# Reviewing a minibinder for a Sphingobacterium peptidylprolyl isomerase

An arginine stood out on the strands forming this site on a Sphingobacterium peptidylprolyl isomerase, with an aspartate and a second arginine nearby.

Target sequence: MINICLLAVTLLSISCQSNISNLKTKDYQAISNRDTAYLRLTKHDNFFYGHYLVNYGGSSKDSGEIRGNILGDTLKGDYFYYPRSGGVKKRSPFALLQKGSTLKLGTGSVMSFMDIPYYSPSIPINYDDVKFIFHEITTKN

Starting minibinder, 91 residues: KLSREEKIEILAELMKDPEFRGPKNMISDVLINEAKKKGDPEAVAKLEKAAREGNIDKLKEGLADLDEEIIEKLIEFYKEQDPDDPIFKKF

Backbone model:
């Protein structure tokens, strides 16, 4: 209880020292079976950026950065990450549908243009049968 | 036939268009990849920063350095994504 109040005061102080009029940062968690996903999402005007991590069964993880654009309740962009398999940084398309206070991680049909992956606009992104539904959380910092 | 400058304006306007359905990061991603191919780390850093911040004016400046062939590929790509977008009716 006390730590949550102190965190809120600290976050407000940090926000006052930056461009706070356009920055809205929230933390989210999603759990599916043994996998846990963490999302830190900042919105700025009509674009977003942040961090996305998936812990697979507590033993391995994907982790990296997200960025993209907001259109209505949809956030579409890219995930740049270090995969659990190791090796070089990879990228994949990334899409969220905001539904009330939750975010659904969509799955689309991946196409490629000049070696850059993207979700096809011709096939709707699936937000109905998703692995991760994110709920807002409060994190200690 | 569109001039080079008209193509660049179309791409810049697509990045600003909140209703455009196509993948908006594609322009910045192509800019960054082409700067990497040229071995220009200063240009890469500038473009990556502009992309992270959504700085469309800085990204548009980068379009001036692209080969004409690549600008044409981007125009064709975006026409295929949303051919009914009003921006393609100006020309």
């Amino acid at each position: 209880m006390i730590n949550i109040c102190l965190l809120a005061v600290t976050l407000l102080s940090i926000s006052c020292q930056s461009n706070i009029s356009n920055l809205k940062t929230k933390d989210y968690q999603a759990i599916s079976n043994r996998d846990t996903a963490y999302l830190r999402l900042t919105k700025h005007d009509n674009f977003f950026y942040g961090h996305y991590l998936v812990n697979y069964g507590g033993s391995s993880k994907d982790s990296g950065e997200i960025r993209g654009n907001i259109l209505g309740d949809t956030l579409k962009g890219d995930y740049f990450y270090y995969p659990r398999s190791g090796g070089v940084k990879k990228r994949s398309p990334f899409a969220l549908l905001q539904k009330g206070s939750t975010l659904k991680l969509g799955t689309g049909s991946v196409m490629s243009f000049m070696d850059i992956p993207y979700y096809s606009p011709s096939i709707p992104i699936n937000y109905d049968d998703v692995k991760f539904i994110f709920h807002e959380i409060t994190t200690k910092n | 036939k569109l001039s080079r400058e008209e193509k660049i304006e179309i791409l810049a306007e697509l990045m600003k268009d909140p209703e455009f359905r196509g993948p908006k990061n594609m322009i910045s991603d192509v800019l960054i990849n082409e700067a990497k191919k040229k071995g220009d780390p200063e240009a890469v850093a500038k473009l990556e920063k502009a992309a992270r911040e959504g700085n469309i004016d800085k990204l548009k400046e980068g379009l001036a350095d692209l080969d004409e062939e690549i600008i044409e590929k981007l125009i064709e790509f975006y026409k295929e994504q949303d051919p009914d977008d009003p921006i393609f009716k100006k020309f």

All structures and binding effects here were computed rather than measured, and may be mistaken.

In the starting model, binder helix 2 faced that charged cluster, target Arg67, Asp78 and Arg91. Helices 2 and 5 covered target Phe113, Met114, Ile116 and Tyr118. Each round made one substitution in the parent, the best design up to then.

## Round 1: R52Y

Applied to the starting binder, R52Y was predicted to be neutral for binding. Binder Arg52, in helix 3, only grazed target Tyr49 and Arg67. The tyrosine settled against Tyr49, but this aromatic contact brought no evident benefit and was not kept.

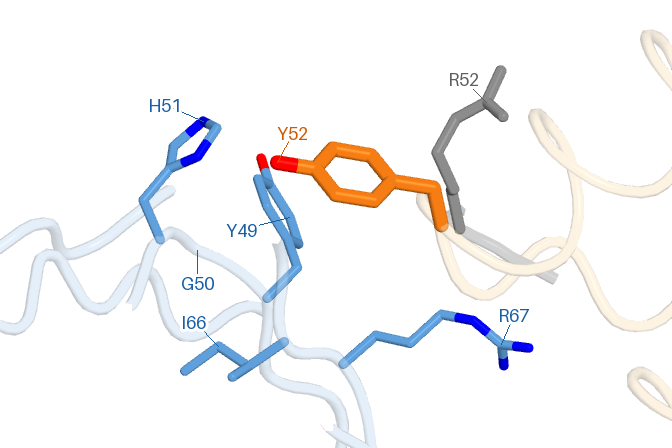
R52Y, with the old side chain gray, the new one orange, and target residues including Tyr49 and Arg67 blue. Only one of the repeated predictions is pictured each time, with dashes for its possible hydrogen bonds; the text counts only contacts that most of the models share.

## Round 2: L74H

L74H led to a large loss of predicted affinity. Binder Leu74, in helix 5, had rested on target Phe113, and the variant could not be placed reliably. A polar imidazole probably suited this hydrophobic surface poorly, and leucine stayed.

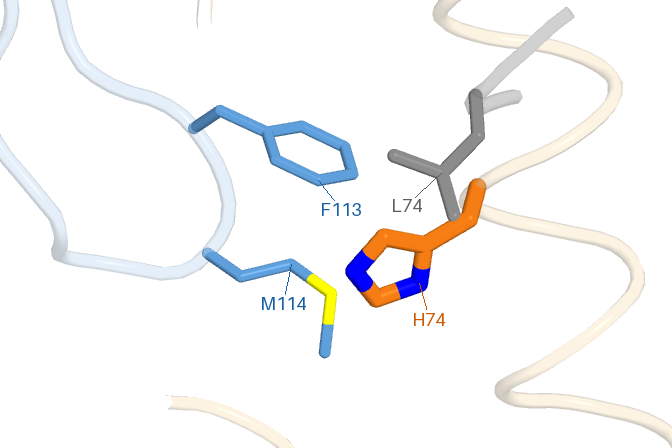
L74H beside target Phe113 and Met114.

## Round 3: R52N

Modelled binding by the R52N variant resembled that of the parent. The asparagine hydrogen-bonded to target Arg67, but binder Asn25 lost its bond to that residue's backbone, and binder Pro23 left target Tyr118. These changes may have cancelled out, and the parent stood.

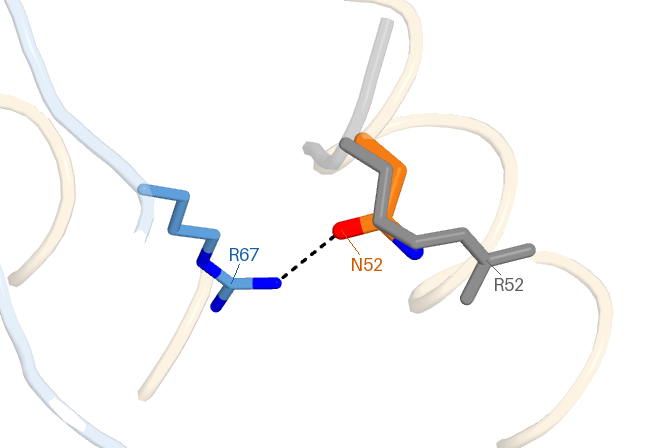
R52N beside target Arg67.

## Round 4: Q81V

With Q81V, the binder's predicted grip loosened greatly. Binder Gln81, in helix 5, had lain against target Pro121, and no dependable arrangement emerged with valine. Its short, branched side chain may have lacked reach or disfavored the helix. Glutamine was retained.

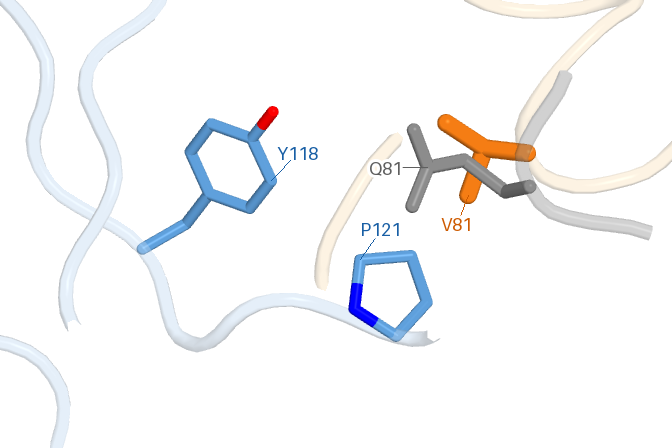
Q81V near target Tyr118 and Pro121.

## Round 5: D29E

The binder was changed by D29E, and a large enhancement of computed binding followed. In helix 2, both acids formed salt bridges with target Arg67 and Arg91, close to the like-charged Asp78. Glutamate, however, leaned on Asp78, whereas aspartate had leaned on target Arg91 and Ile116.

Elsewhere, binder Asn25 traded its hydrogen bond to the target Arg67 backbone for a backbone hydrogen bond with target Asn69. Binder Val30 met target Phe113, and binder Arg52 closed onto target Tyr49. The extra methylene plausibly let the binder settle more snugly while keeping its salt bridges. This variant became the parent.

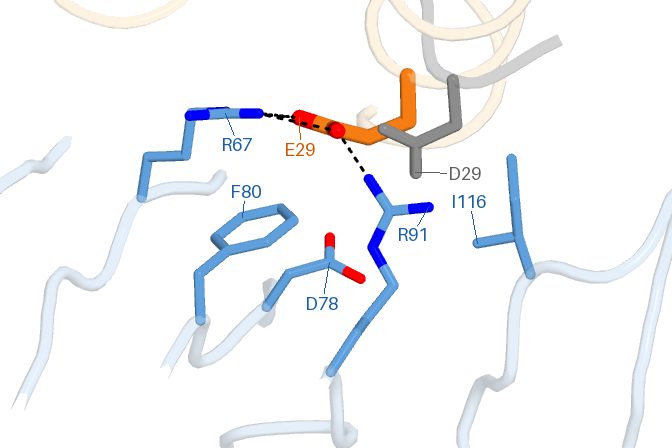
D29E among target Arg67, Asp78, Phe80, Arg91 and Ile116.

## Round 6: N25M

N25M was predicted to be strongly detrimental to binding. Binder Asn25, in helix 2, had hydrogen-bonded with target Asn69 and Asp78, while methionine lay along target Lys76 and Gly77. Binder Arg52 and Ile56 also left target Tyr49 and Phe47. Nonpolar contact apparently could not replace those bonds, so asparagine stayed.

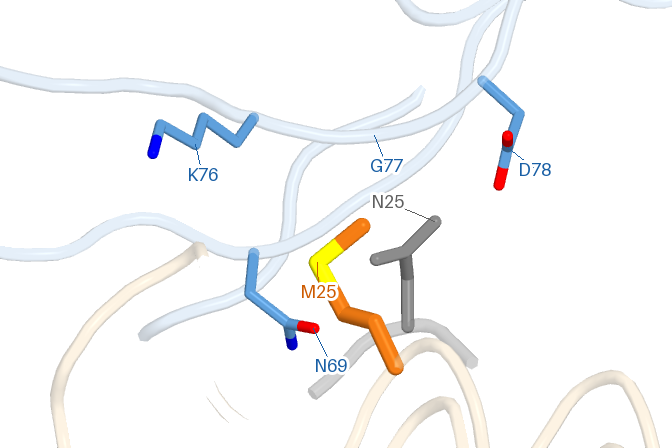
N25M with target Asn69, Lys76, Gly77 and Asp78.

## Round 7: K24F

K24F gave a steep drop in predicted affinity. Binder Lys24, in helix 2, had brushed target Asn69, whereas phenylalanine engaged target Phe47. Other contacts formed with target Leu71 and Ile116, but binder Asn25 lost its bond to Asn69 and binder Val30 left target Phe113. The ring may have drawn the helix away from better contacts, and it was dropped.

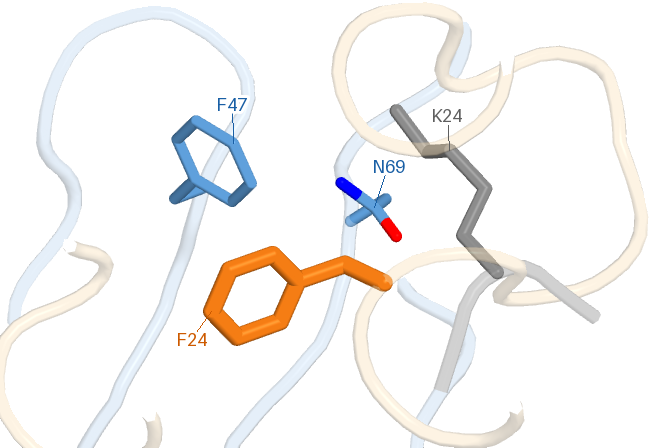
K24F near target Phe47 and Asn69, with the old binder laid onto the new pose.

## Round 8: E53D

Computed binding by the E53D variant was much like the parent's. Either acid at this helix 3 position only skimmed target His44, so shortening the side chain seemingly changed little. The substitution was not carried forward.

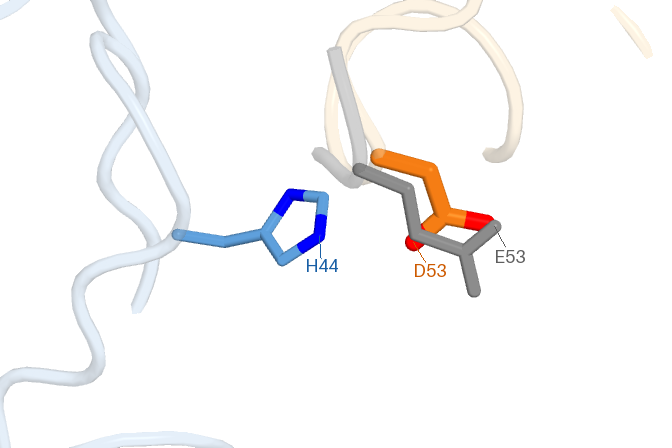
E53D beside target His44.

## Round 9: R52E

The modelled hold of the R52E variant slackened sharply. Binder Arg52 had rested on target Tyr49, while glutamate hardly reached target Phe47. The binder shifted, its Asn25 losing both hydrogen bonds and its Ile56 leaving Phe47. Binder Lys24 gained a salt bridge to target Asp78 but approached the like-charged Arg91. The charge reversal appeared to unseat the interface and was discarded.

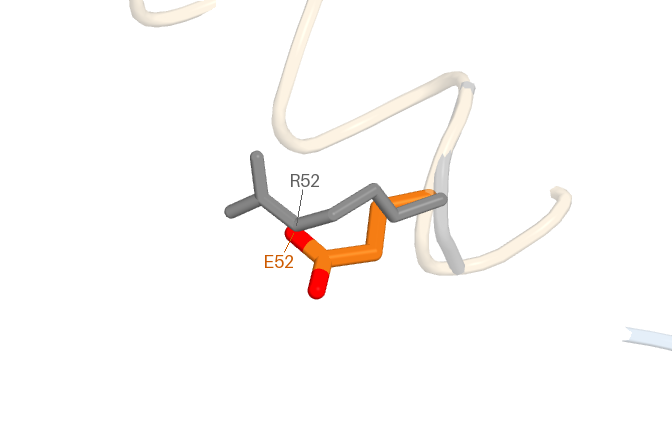
R52E, with the old binder laid onto the new pose and no target residue close enough to draw.

## Round 10: A51W

The substitution A51W impaired predicted binding. Binder Ala51, in helix 3, had lightly touched target Phe47 and Arg67, and tryptophan pressed against both and Gly68. The added contacts did not explain the decline, although crowding of Arg67 was a possibility. Alanine stayed.

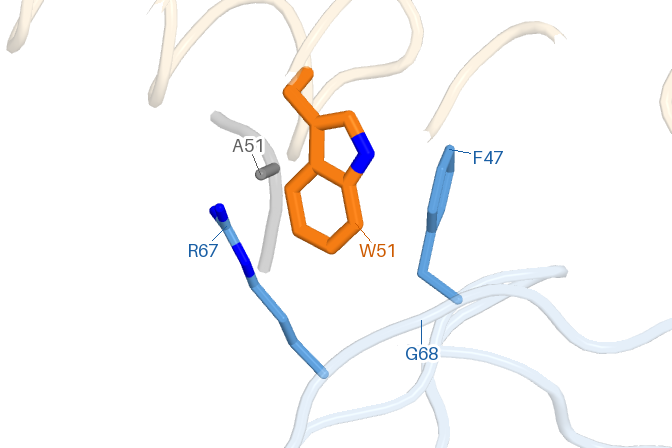
A51W with target Phe47, Arg67 and Gly68.

## Round 11: R52L

Applied to the parent, R52L was predicted to be very harmful to binding. Leucine sat on target Phe47 instead of Tyr49 and the binder moved, again losing the Asn25 hydrogen bonds and the Ile56 contact.

Since acidic and hydrophobic replacements fared alike, binder Arg52 may have helped position this parent through Tyr49, and it was kept. The tolerated tyrosine and asparagine had been tried before D29E, when the arginine's contact was still marginal.

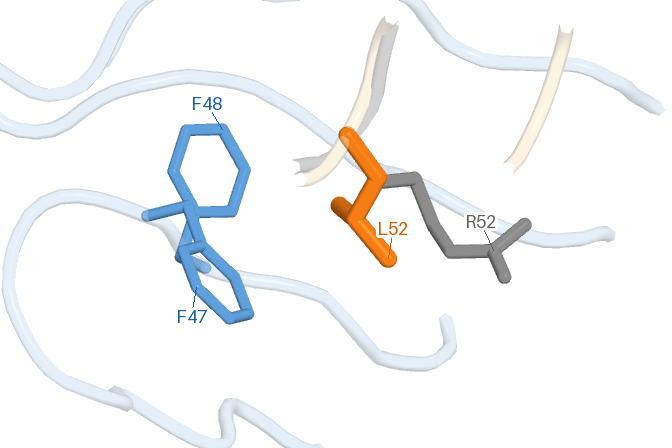
R52L near target Phe47 and Phe48, with the old binder laid onto the new pose.

## Round 12: A51R

A51R brought a large predicted affinity loss. Replacing the small alanine put a positive charge beside target Arg67, and the binder shifted, losing its Asn25 hydrogen bonds and its Arg52 contact with target Tyr49. Repulsion probably compounded the cost of bulk suggested by tryptophan. The parent was unchanged.

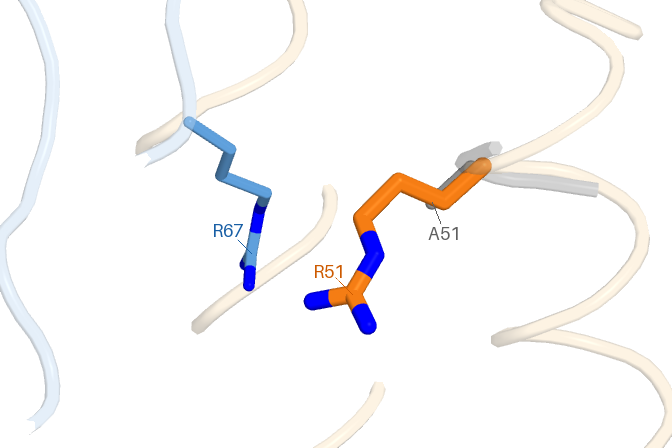
A51R beside target Arg67, with the old binder laid onto the new pose.

## Round 13: E48R

Expected binding by the E48R variant trailed far behind the parent's. Binder Glu48, in helix 3, had made only glancing contact with target Arg67, and the substitution brought like charges together. Charge acts at a distance, which could explain so large an effect from a marginal contact. Glutamate stayed.

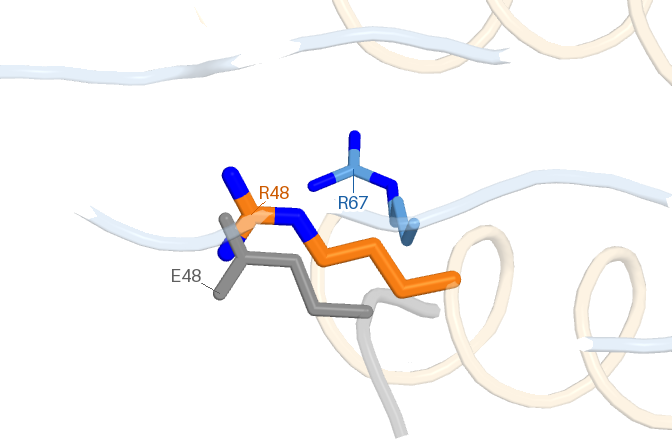
E48R beside target Arg67.

## Round 14: P18Y

With P18Y, the computed grip weakened greatly. Binder Pro18, in a loop, had grazed target Asn46 and Leu71, while tyrosine found no consistent partner. The binder moved, its Glu29 gaining contact with target Ile116 and its Asn25 losing both hydrogen bonds. Proline's rigidity may have organized the loop ahead of helix 2, and it was retained.

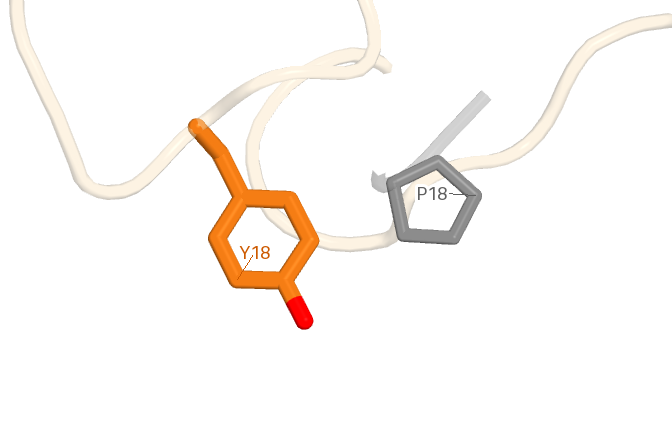
P18Y, with the old binder laid onto the new pose and no target residue close enough to draw.

## Round 15: E53M

The binder received E53M, and predicted binding improved. Where binder Glu53 had scarcely reached target His44, methionine lay against both His44 and Tyr49. Its flexible, nonpolar side chain likely suited these rings better than either acid had. The variant, carrying D29E+E53M, became the parent.

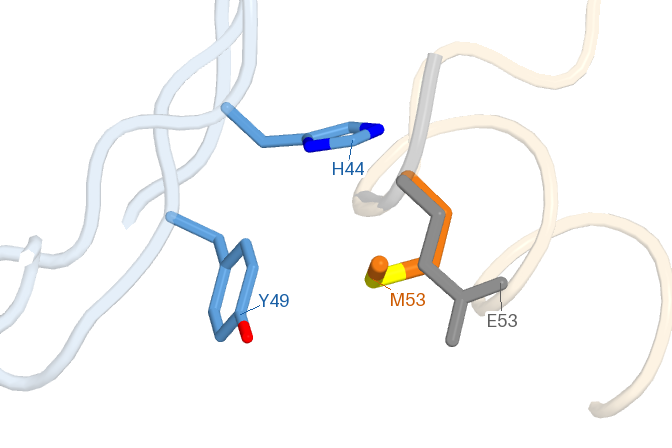
E53M with target His44 and Tyr49.

## Round 16: L74Y

L74Y was predicted to be detrimental to binding. Tyrosine preserved the contact with target Phe113, but binder Arg21, Pro23 and Lys24 lost their respective contacts with target Leu71, Tyr118 and Asn69. Together with the histidine result, this suggested that rings bearing polar groups fitted less well here than leucine, which stayed.

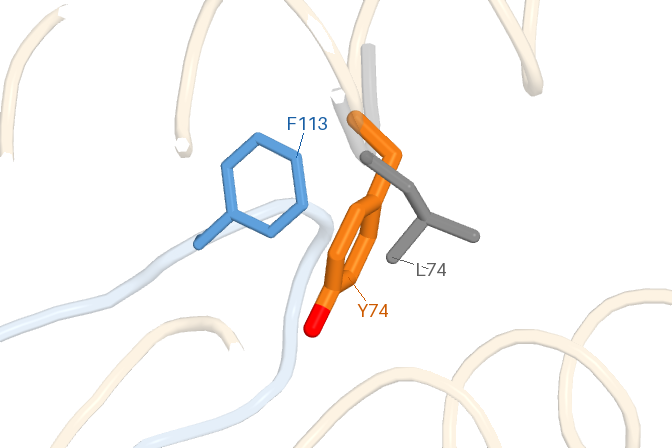
L74Y beside target Phe113.

## Round 17: E34M

E34M left predicted affinity on a par with the parent's. At this helix 2 position, glutamate and methionine alike only brushed target Met114. The added hydrophobicity apparently found little surface to cover, and it was not adopted.

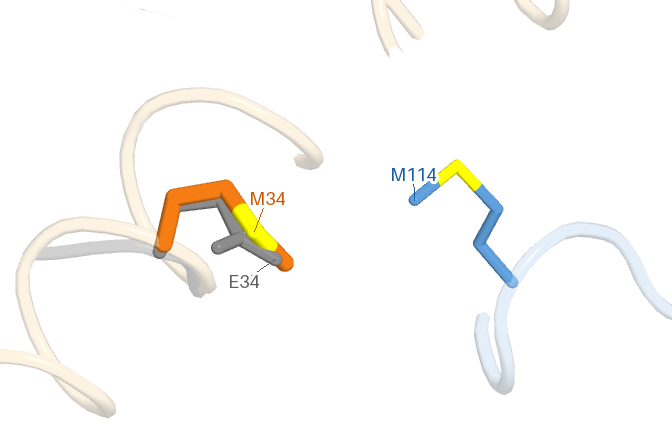
E34M near target Met114.

## Round 18: E29N

Modelled binding by the E29N variant fell short of the parent's. Asparagine hydrogen-bonded to target Arg67, Asp78 and Arg91 and touched Ile116, but both salt bridges vanished, and binder Arg21 left target Leu71. Pairing with the arginines seemed worth more than relieving repulsion from Asp78, so glutamate stayed.

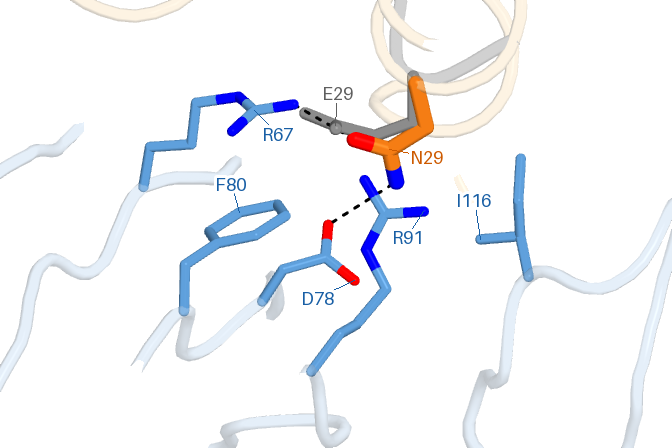
E29N among target Arg67, Asp78, Phe80, Arg91 and Ile116.

## The resulting design

The best design was D29E+E53M, predicted to bind far better than the start, with a confidently modelled interface.

Final sequence: KLSREEKIEILAELMKDPEFRGPKNMISEVLINEAKKKGDPEAVAKLEKAARMGNIDKLKEGLADLDEEIIEKLIEFYKEQDPDDPIFKKF

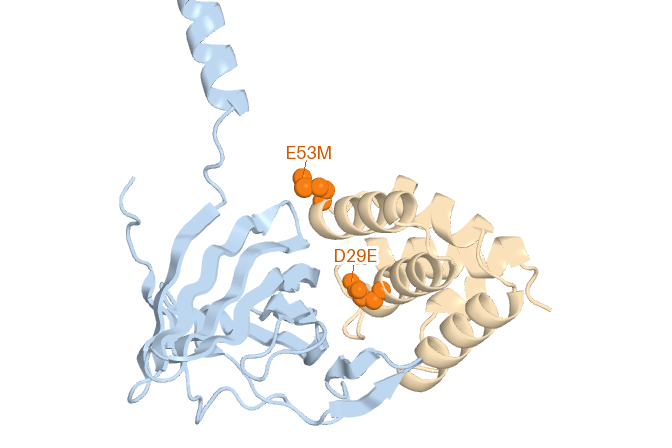
The final complex, with the target pale blue, the binder pale orange, and the D29E+E53M side chains as orange spheres.

## What this target wants from a binder

The predictions favored glutamate at binder position 29, bridging target Arg67 and Arg91, over aspartate or asparagine. They also favored binder Asn25, whose hydrogen bonds with target Asn69 and Asp78 disappeared in several of the large setbacks.

Around this polar center, the preferred model covered the target patch of Phe113, Met114, Ile116 and Tyr118 with binder Met26, Val30, Ile70, Leu74 and Phe77, though only Leu74 was varied. On the other flank, it placed binder Met53 against target His44 and Tyr49, binder Arg52 against Tyr49, and binder Ile56 against target Phe47.

The predictions also favored keeping binder Pro18, Lys24 and Gln81. They disfavored positive charge at binder positions 48 and 51, bulk at 51, histidine or tyrosine at 74, and glutamate or leucine at 52.